Mutations in a minibinder against a Pallidibacillus WYL domain-containing protein

The starting design is an 86-residue helical minibinder set against a WYL domain-containing protein from Pallidibacillus, shown here as what may be a single domain.

Target sequence: MQGLLIKCAVDKKPVEIIYQSKKGTISQRTILIKKVNQQQILAYCYQKRQIRSFIIEQILAVQPVKKRFTTPA

Starting binder sequence: SEEERLVRRLQRILGSGDPALARAIIAGVRKSPEFRRSARRILRRKFGVSEREVDELFRRMRRLSSPVYFEARQARRLARILESMQ

In silico complex, binder last:
Amino acid sequence: MQGLLIKCAVDKKPVEIIYQSKKGTISQRTILIKKVNQQQILAYCYQKRQIRSFIIEQILAVQPVKKRFTTPA
Amino acid sequence: SEEERLVRRLQRILGSGDPALARAIIAGVRKSPEFRRSARRILRRKFGVSEREVDELFRRMRRLSSPVYFEARQARRLARILESMQ
């Protein structure tokens, strides 16, 4: 897990994570990882439009960002 | 997409509108034999899904081609979440 997160940070590649909060809520987040240590990551969260920390042990899954289709105006 | 159709199907089966939980279940079924075994049992016994429907769902999930990493150490945790619903 940590090695994958480090590679995504170095490559400046957004990823989707499935994350469980301490309260047990599961959410899907699109993040751009800025820094990684042994216990957590510092990442920009696209849903919240702000920098957040995520505990690595609470990340259930990691997958590539899917292209988003935009509807023409 | 096929993944979005599978997410909606799981949401209906589980009685939950939470797409993140459904995506976690799909990832676990695709990547963790331990979770797949637990999920089959739980869907059949707790949620009343027929053996034929579980087989079809899991086959469709396992045919998804999109890359995913699933943390195998979380298989029991995800199974407990699934078992505790309702």

Binder helix 2 lies across the target's strands, with A20 against target I26, S27 and Q28 and A24 against target I18. The binder loop spanning positions 67 to 71 runs alongside target L60 to P64, making backbone hydrogen bonds through Y69 and E71. From helix 5, Q74, R77 and I81 reach target L60, Q20 and I26, respectively. All structures and binding effects here are model predictions, and experiments might show otherwise.

Each variant is built on the best design so far, the current lead, and compared with it. Mutated positions always belong to the binder.

(1) Should the binder carry A to P at position 20, its predicted affinity rises. Proline rests on target I26, S27 and Q28 just as alanine does, and binder R77 loses its packing on target Q20, so the contacts do not explain the gain. The compact ring may steady the start of helix 2, where proline is often tolerated. This variant becomes the current lead.

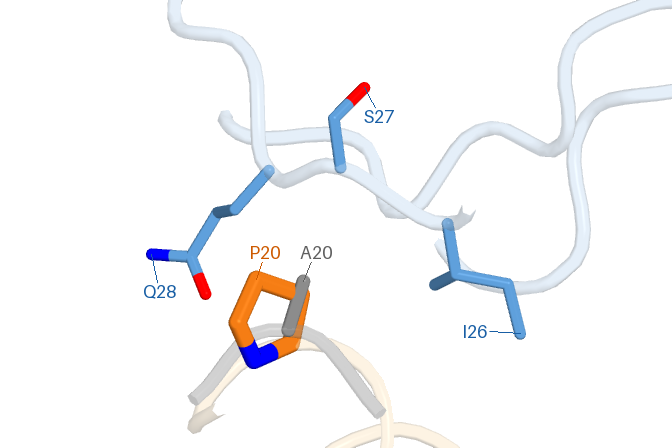
A to P at position 20 beside target I26, S27 and Q28, with the old side chain gray, the new one orange and target residues blue, as in all close-ups. In every panel, a dashed line is a polar contact in that particular model; the text counts only contacts that most of the models share.

(2) For this binder, A to L at position 24 with F to Y at position 70 hinders predicted binding. Leucine keeps alanine's contact with target I18 and extends to target L60, while loop position 70 stays peripheral. Binder I81, however, comes off target I26. The added bulk may shift the fit, though either mutation could be responsible. Neither is kept.

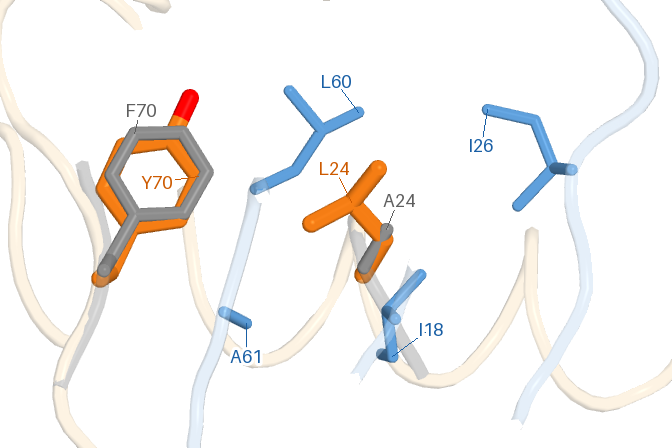
A to L at position 24 and F to Y at position 70, with target I18, I26, L60 and A61.

(3) Set against the current lead, F to Y at position 47 with P to E at position 67 is predicted to bind better. Position 47, in helix 3, has no lasting target contact, and glutamate lies on target P64 as proline does. Binder L21 gains packing on target I26, and binder A24 on target L60. Binder E71 trades its backbone hydrogen bond with target L60 for a bond to the target M1 backbone, while binder E3 loses its salt bridge to target K66 and binder Q74 its bond to target E57. This reshuffling singles out no cause. Both mutations are carried forward.

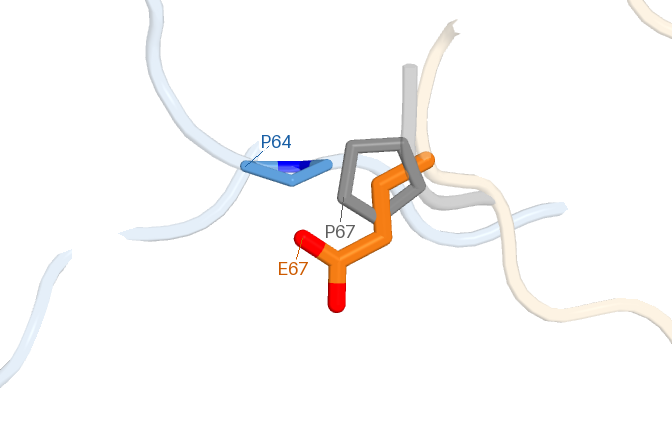
P to E at position 67, with target P64.

(4) D to N at position 18 with Q to A at position 74 seems to help binding in the model. The loop aspartate has no stable contact, whereas asparagine, whose amide can donate a hydrogen bond, bonds to the target I26 backbone. In helix 5, alanine gives up glutamine's contacts with target M1 and I59 but stays on target L60. Binder E71 returns from its M1 bond to backbone pairing with L60, which binder A24 leaves. The new bond or a closer approach of helix 5 could account for the gain, and both mutations join the lead.

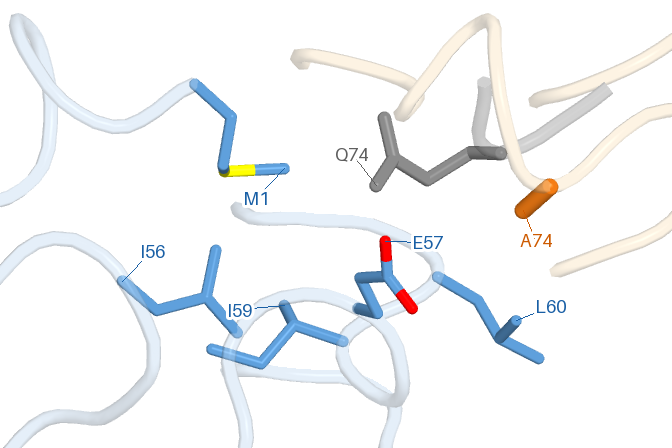
Q to A at position 74, with target M1, I56, E57, I59 and L60.

(5) The predicted binding outcome for V to T at position 68 with L to R at position 78, relative to the current lead, is a large loss. In the lead, valine only brushes target A61, V62 and Q63, and leucine only brushes target L60. The variant cannot be placed reliably, so its contacts are unknown. Both mutations add polarity and might unsettle the binder's own packing. The lead stands.

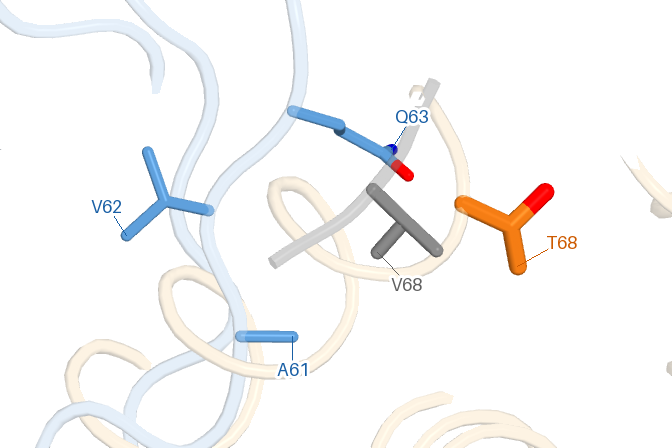
V to T at position 68, laid onto the earlier design's pose, with target A61, V62 and Q63.

(6) With A to V at position 27 and L to Y at position 78 applied, predicted binding is greatly reduced. Position 27, in helix 2, remains marginal to the interface. Tyrosine packs on target L60 and bonds to its backbone, but binder A74 loses its own contact there. The larger ring may wedge helix 5 away, so added contacts need not mean a better fit. The variant is dropped.

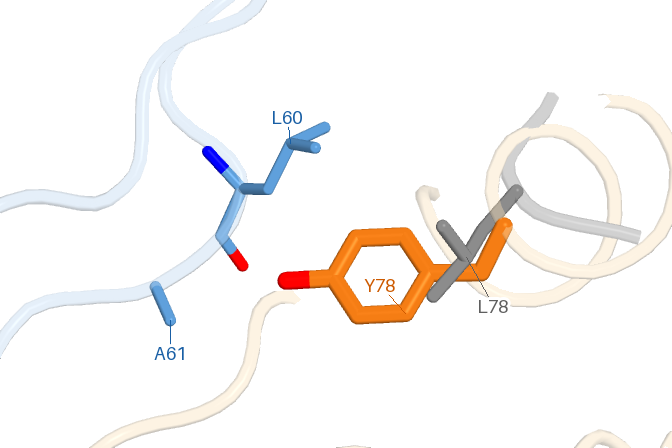
L to Y at position 78, with target L60 and A61.

(7) Should the binder carry A to Q at position 27 and E to N at position 67, its predicted affinity falls sharply. Glutamine grazes target Q63 where alanine grazes target A61, and asparagine stays on target P64. Such small changes leave the loss unexplained, although both variants that enlarge position 27 fare badly. The lead is unchanged.

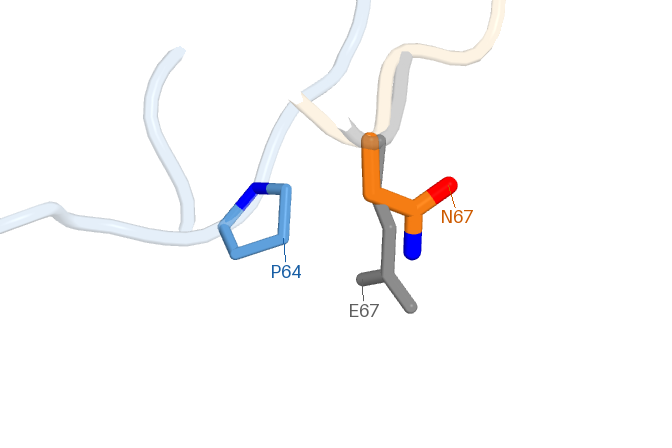
E to N at position 67, with target P64.

(8) For this binder, E to Y at position 67 with V to G at position 68 strongly hinders predicted binding. Tyrosine fails to keep glutamate's packing on target P64 and only skims target Q63, while glycine only skims target V62. Replacing branched valine with flexible glycine may also loosen the loop that pairs with the target strand. Neither mutation is retained.

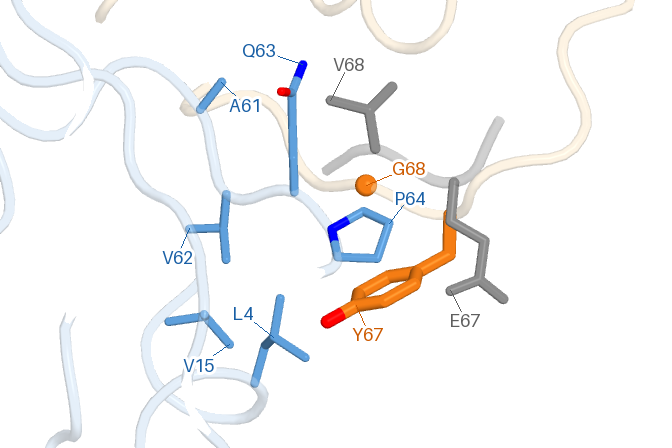
E to Y at position 67 and V to G at position 68, with target residues including A61, V62, Q63 and P64.

(9) Compared with the current lead, R to L at position 23 with R to D at position 77 is predicted to bind far worse. Leucine removes a positive charge near target K66 but makes little contact itself. Aspartate loses arginine's hydrogen bonds to target Q20 and the target E57 backbone. Being short and unable to donate such bonds, it is a plausible cause, though it is not tested alone. Both arginines stay.

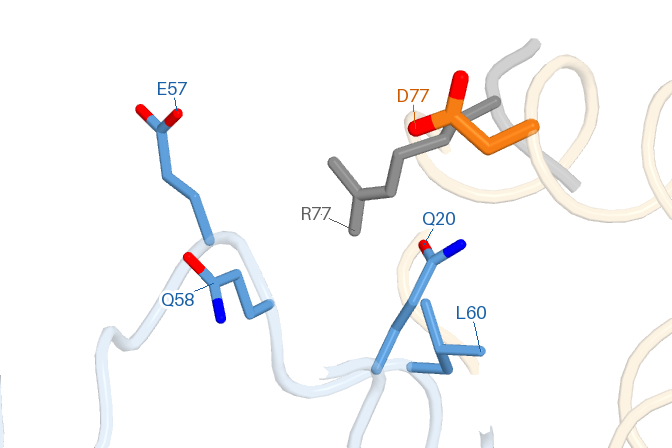
R to D at position 77, with target Q20, E57, Q58 and L60.

(10) A to L at position 74 with L to K at position 78 seems to hurt modelled binding severely. No dependable arrangement of the complex emerges. In the lead, both positions face target L60, alanine closely and leucine loosely. Crowding at 74 or charge at 78 could disrupt this nonpolar patch, and the pair is discarded.

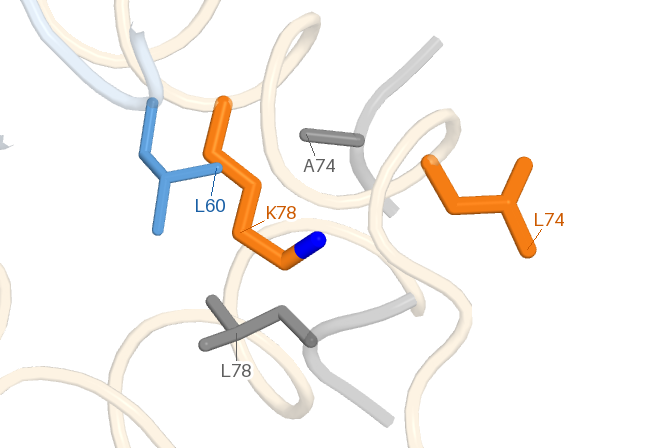
A to L at position 74 and L to K at position 78, with target L60.

(11) The predicted binding outcome for K to N at position 31, measured against the current lead, is a loss. Neither side chain holds a contact with the target, and binder R77 gains packing on target Q20, so the interface offers no explanation. Asparagine favors helices less than lysine does and may weaken helix 2. Lysine stays.

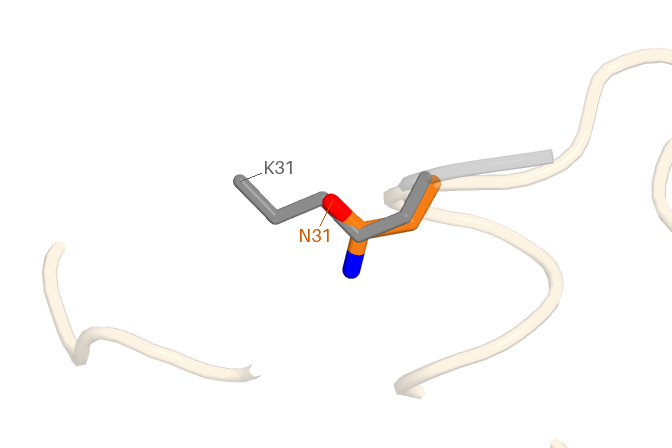
K to N at position 31, with no target residue near enough to be drawn.

(12) With P to A at position 20 and A to L at position 39 applied, predicted binding is roughly maintained. Alanine covers target I26, S27 and Q28 as proline does, and position 39 in helix 3 makes no persistent contact. Proline's earlier advantage may depend on the surrounding sequence, or the leucine may offset its removal. The lead keeps P20 and A39.

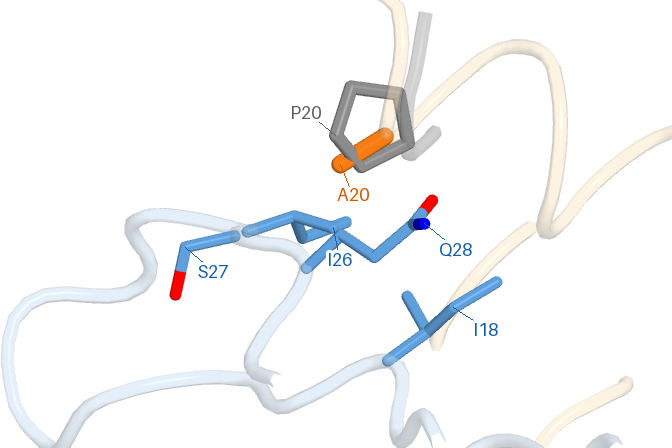
P to A at position 20, with target I18, I26, S27 and Q28.

(13) Should the binder carry Y to R at position 69 and E to R at position 71, its predicted affinity falls. Both positions keep their backbone pairing. R71 gains a salt bridge to target E57 and a bond to the target I56 backbone, but stops packing on target L60. R69 still touches target L4 while losing tyrosine's packing and hydrogen bond with target M1. The new polar contacts apparently do not make up for these losses, and the variant is set aside.

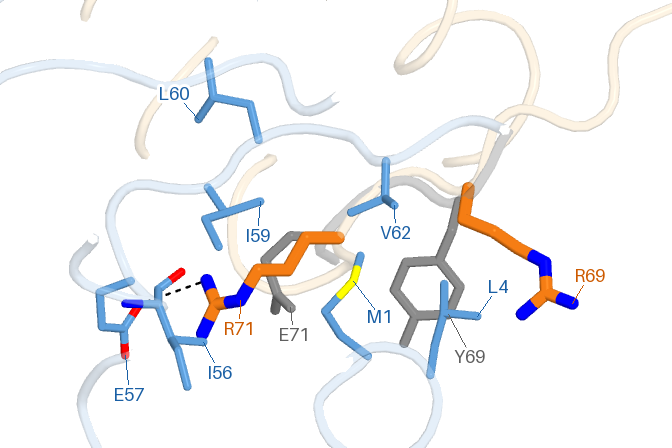
Y to R at position 69 and E to R at position 71, with target M1, L4, I56, E57, I59, L60 and V62.

(14) For this binder, A to M at position 74 with R to Y at position 77 greatly hinders predicted binding. The variant finds no trustworthy position on the target. It replaces both the small residue against target L60 and the arginine that bonds to target Q20 and E57, and either change could dislodge helix 5. The lead stands.

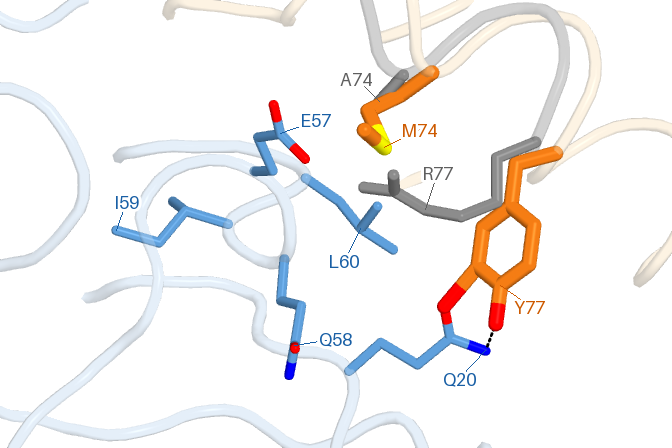
A to M at position 74 and R to Y at position 77, with target Q20, E57, Q58, I59 and L60.

(15) Relative to the current lead, P to Q at position 20 with V to L at position 68 is predicted to bind far worse. Glutamine retains the contacts with target I26, S27 and Q28, and leucine sits more firmly on target Q63 than valine does. Lost contacts therefore do not account for the result, though either larger side chain might strain the fit. Neither is kept.

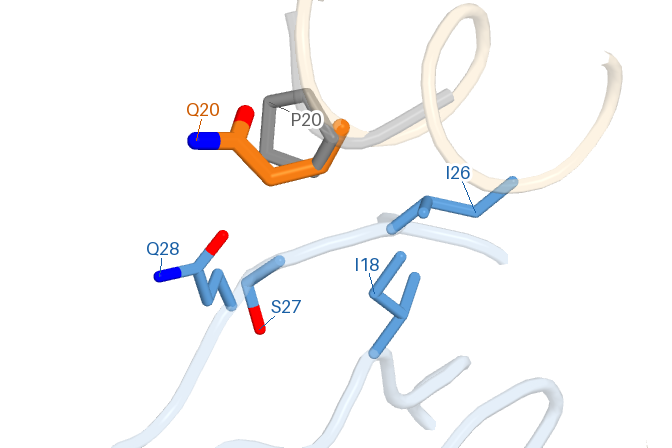
P to Q at position 20, with target I18, I26, S27 and Q28.

(16) E to I at position 71 with I to E at position 81 seems to hurt predicted binding. I71 preserves glutamate's contacts with target M1 and L60 and adds target I59. E81, in helix 5, stays on target I26 and gains a hydrogen bond to target Q20. Holding a charge against nonpolar I26 may cost more than that bond returns, but the two mutations cannot be separated. The lead is unchanged.

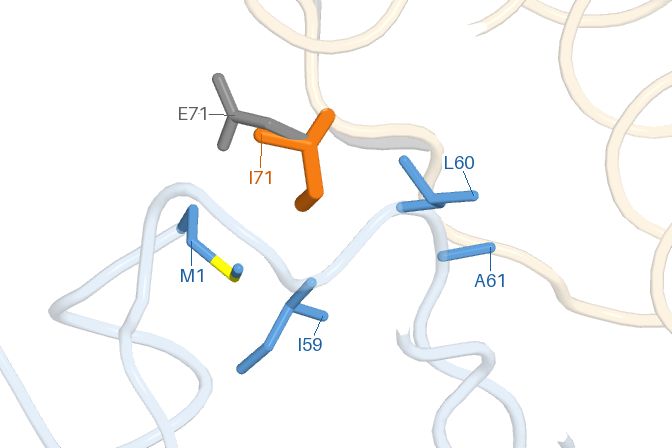
E to I at position 71, with target M1, I59, L60 and A61.

(17) The predicted binding outcome for P to L at position 20, against the current lead, is a large loss. Leucine still lies on target I26, S27 and Q28. Binder A24 and F70 gain packing on target L60, and binder Y69 on target V62, while binder E71 loses its backbone bond with L60. Together with the alanine and glutamine variants, this single mutation suggests that position 20 has room only for a compact residue. Proline stays.

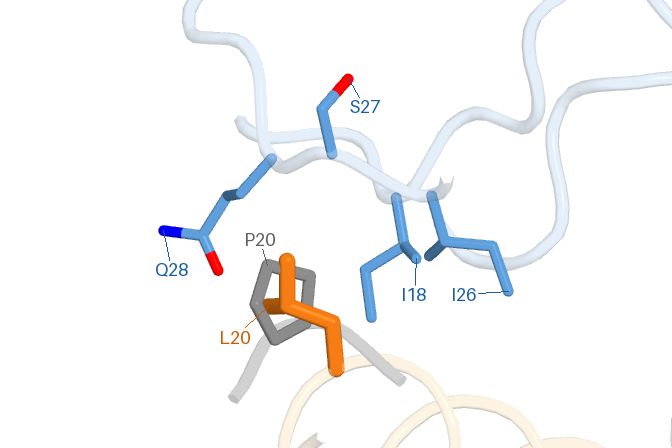
P to L at position 20, with target I18, I26, S27 and Q28.

(18) With L to Q at position 21 and V to T at position 68 applied, predicted binding is greatly reduced. Glutamine remains on target I26, and threonine settles against target Q63. A polar amide probably suits I26 less well than leucine does, but every variant that replaces V68 also fares badly, so the cause is uncertain. Both mutations are dropped.

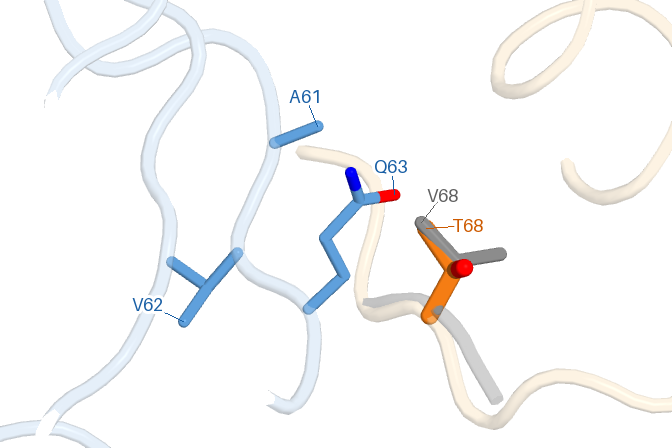
V to T at position 68, with target A61, V62 and Q63.

(19) Should the binder carry A to V at position 24 and E to D at position 71, its predicted affinity rises. Valine spans target I18 and L60, as leucine does in variant 2, but with less bulk. Aspartate gives up glutamate's packing and backbone bond with L60 and only grazes target M1. Binder R73 now packs on target E57 and bonds to the backbone of target E57 and I59, while binder R77 releases E57. A snugger nonpolar fit or the repositioned arginine could explain the gain. Both mutations are carried forward.

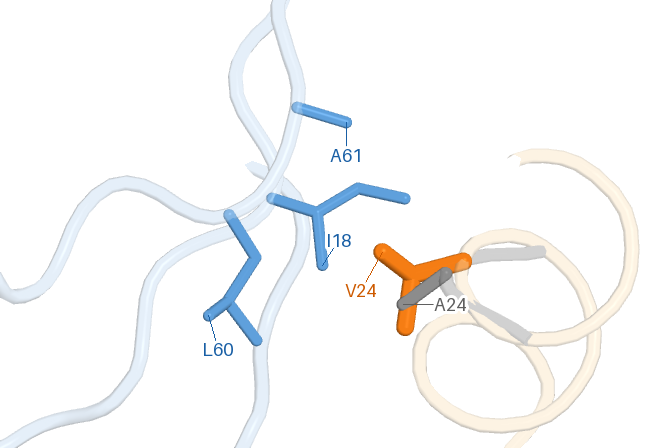
A to V at position 24, with target I18, L60 and A61.

Variant 19 is the best design overall, with a confidently modelled interface and predicted binding far better than that of the start. It differs from the start at N18, P20, V24, Y47, E67, D71 and A74.

Final binder sequence: SEEERLVRRLQRILGSGNPPLARVIIAGVRKSPEFRRSARRILRRKYGVSEREVDELFRRMRRLSSEVYFDARAARRLARILESMQ

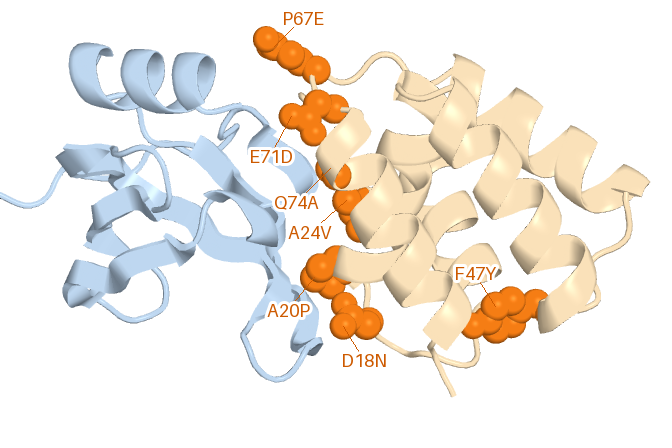
The final complex, with the target pale blue, the binder pale orange and side chains that differ from the start as orange spheres.

The predictions favor close, modestly sized nonpolar side chains over target I18, I26 and L60. On the binder, this means compact proline or alanine at 20, leucine at 21, valine at 24, alanine at 74 and isoleucine at 81. Around that patch they favor hydrogen-bond donors: N18 to the target I26 backbone, R73 to the target E57 and I59 backbone, and R77 to target Q20. Along the target strand, the favored loop has E67 on target P64, V68 on target Q63, and Y69 covering target M1 and L4 while pairing with the target V62 backbone. Position 71 can be a short acidic residue with little contact.

The predictions disfavor long side chains at binder position 20, bulk at 27 and 74, polar residues at 21 and 81, and replacement of K31, V68, Y69, R77 or L78. Only the preferences at 20 and 31 rest on single mutations, so the others remain inferences from pairs. Throughout, an extra contact or salt bridge is no guarantee of better predicted binding.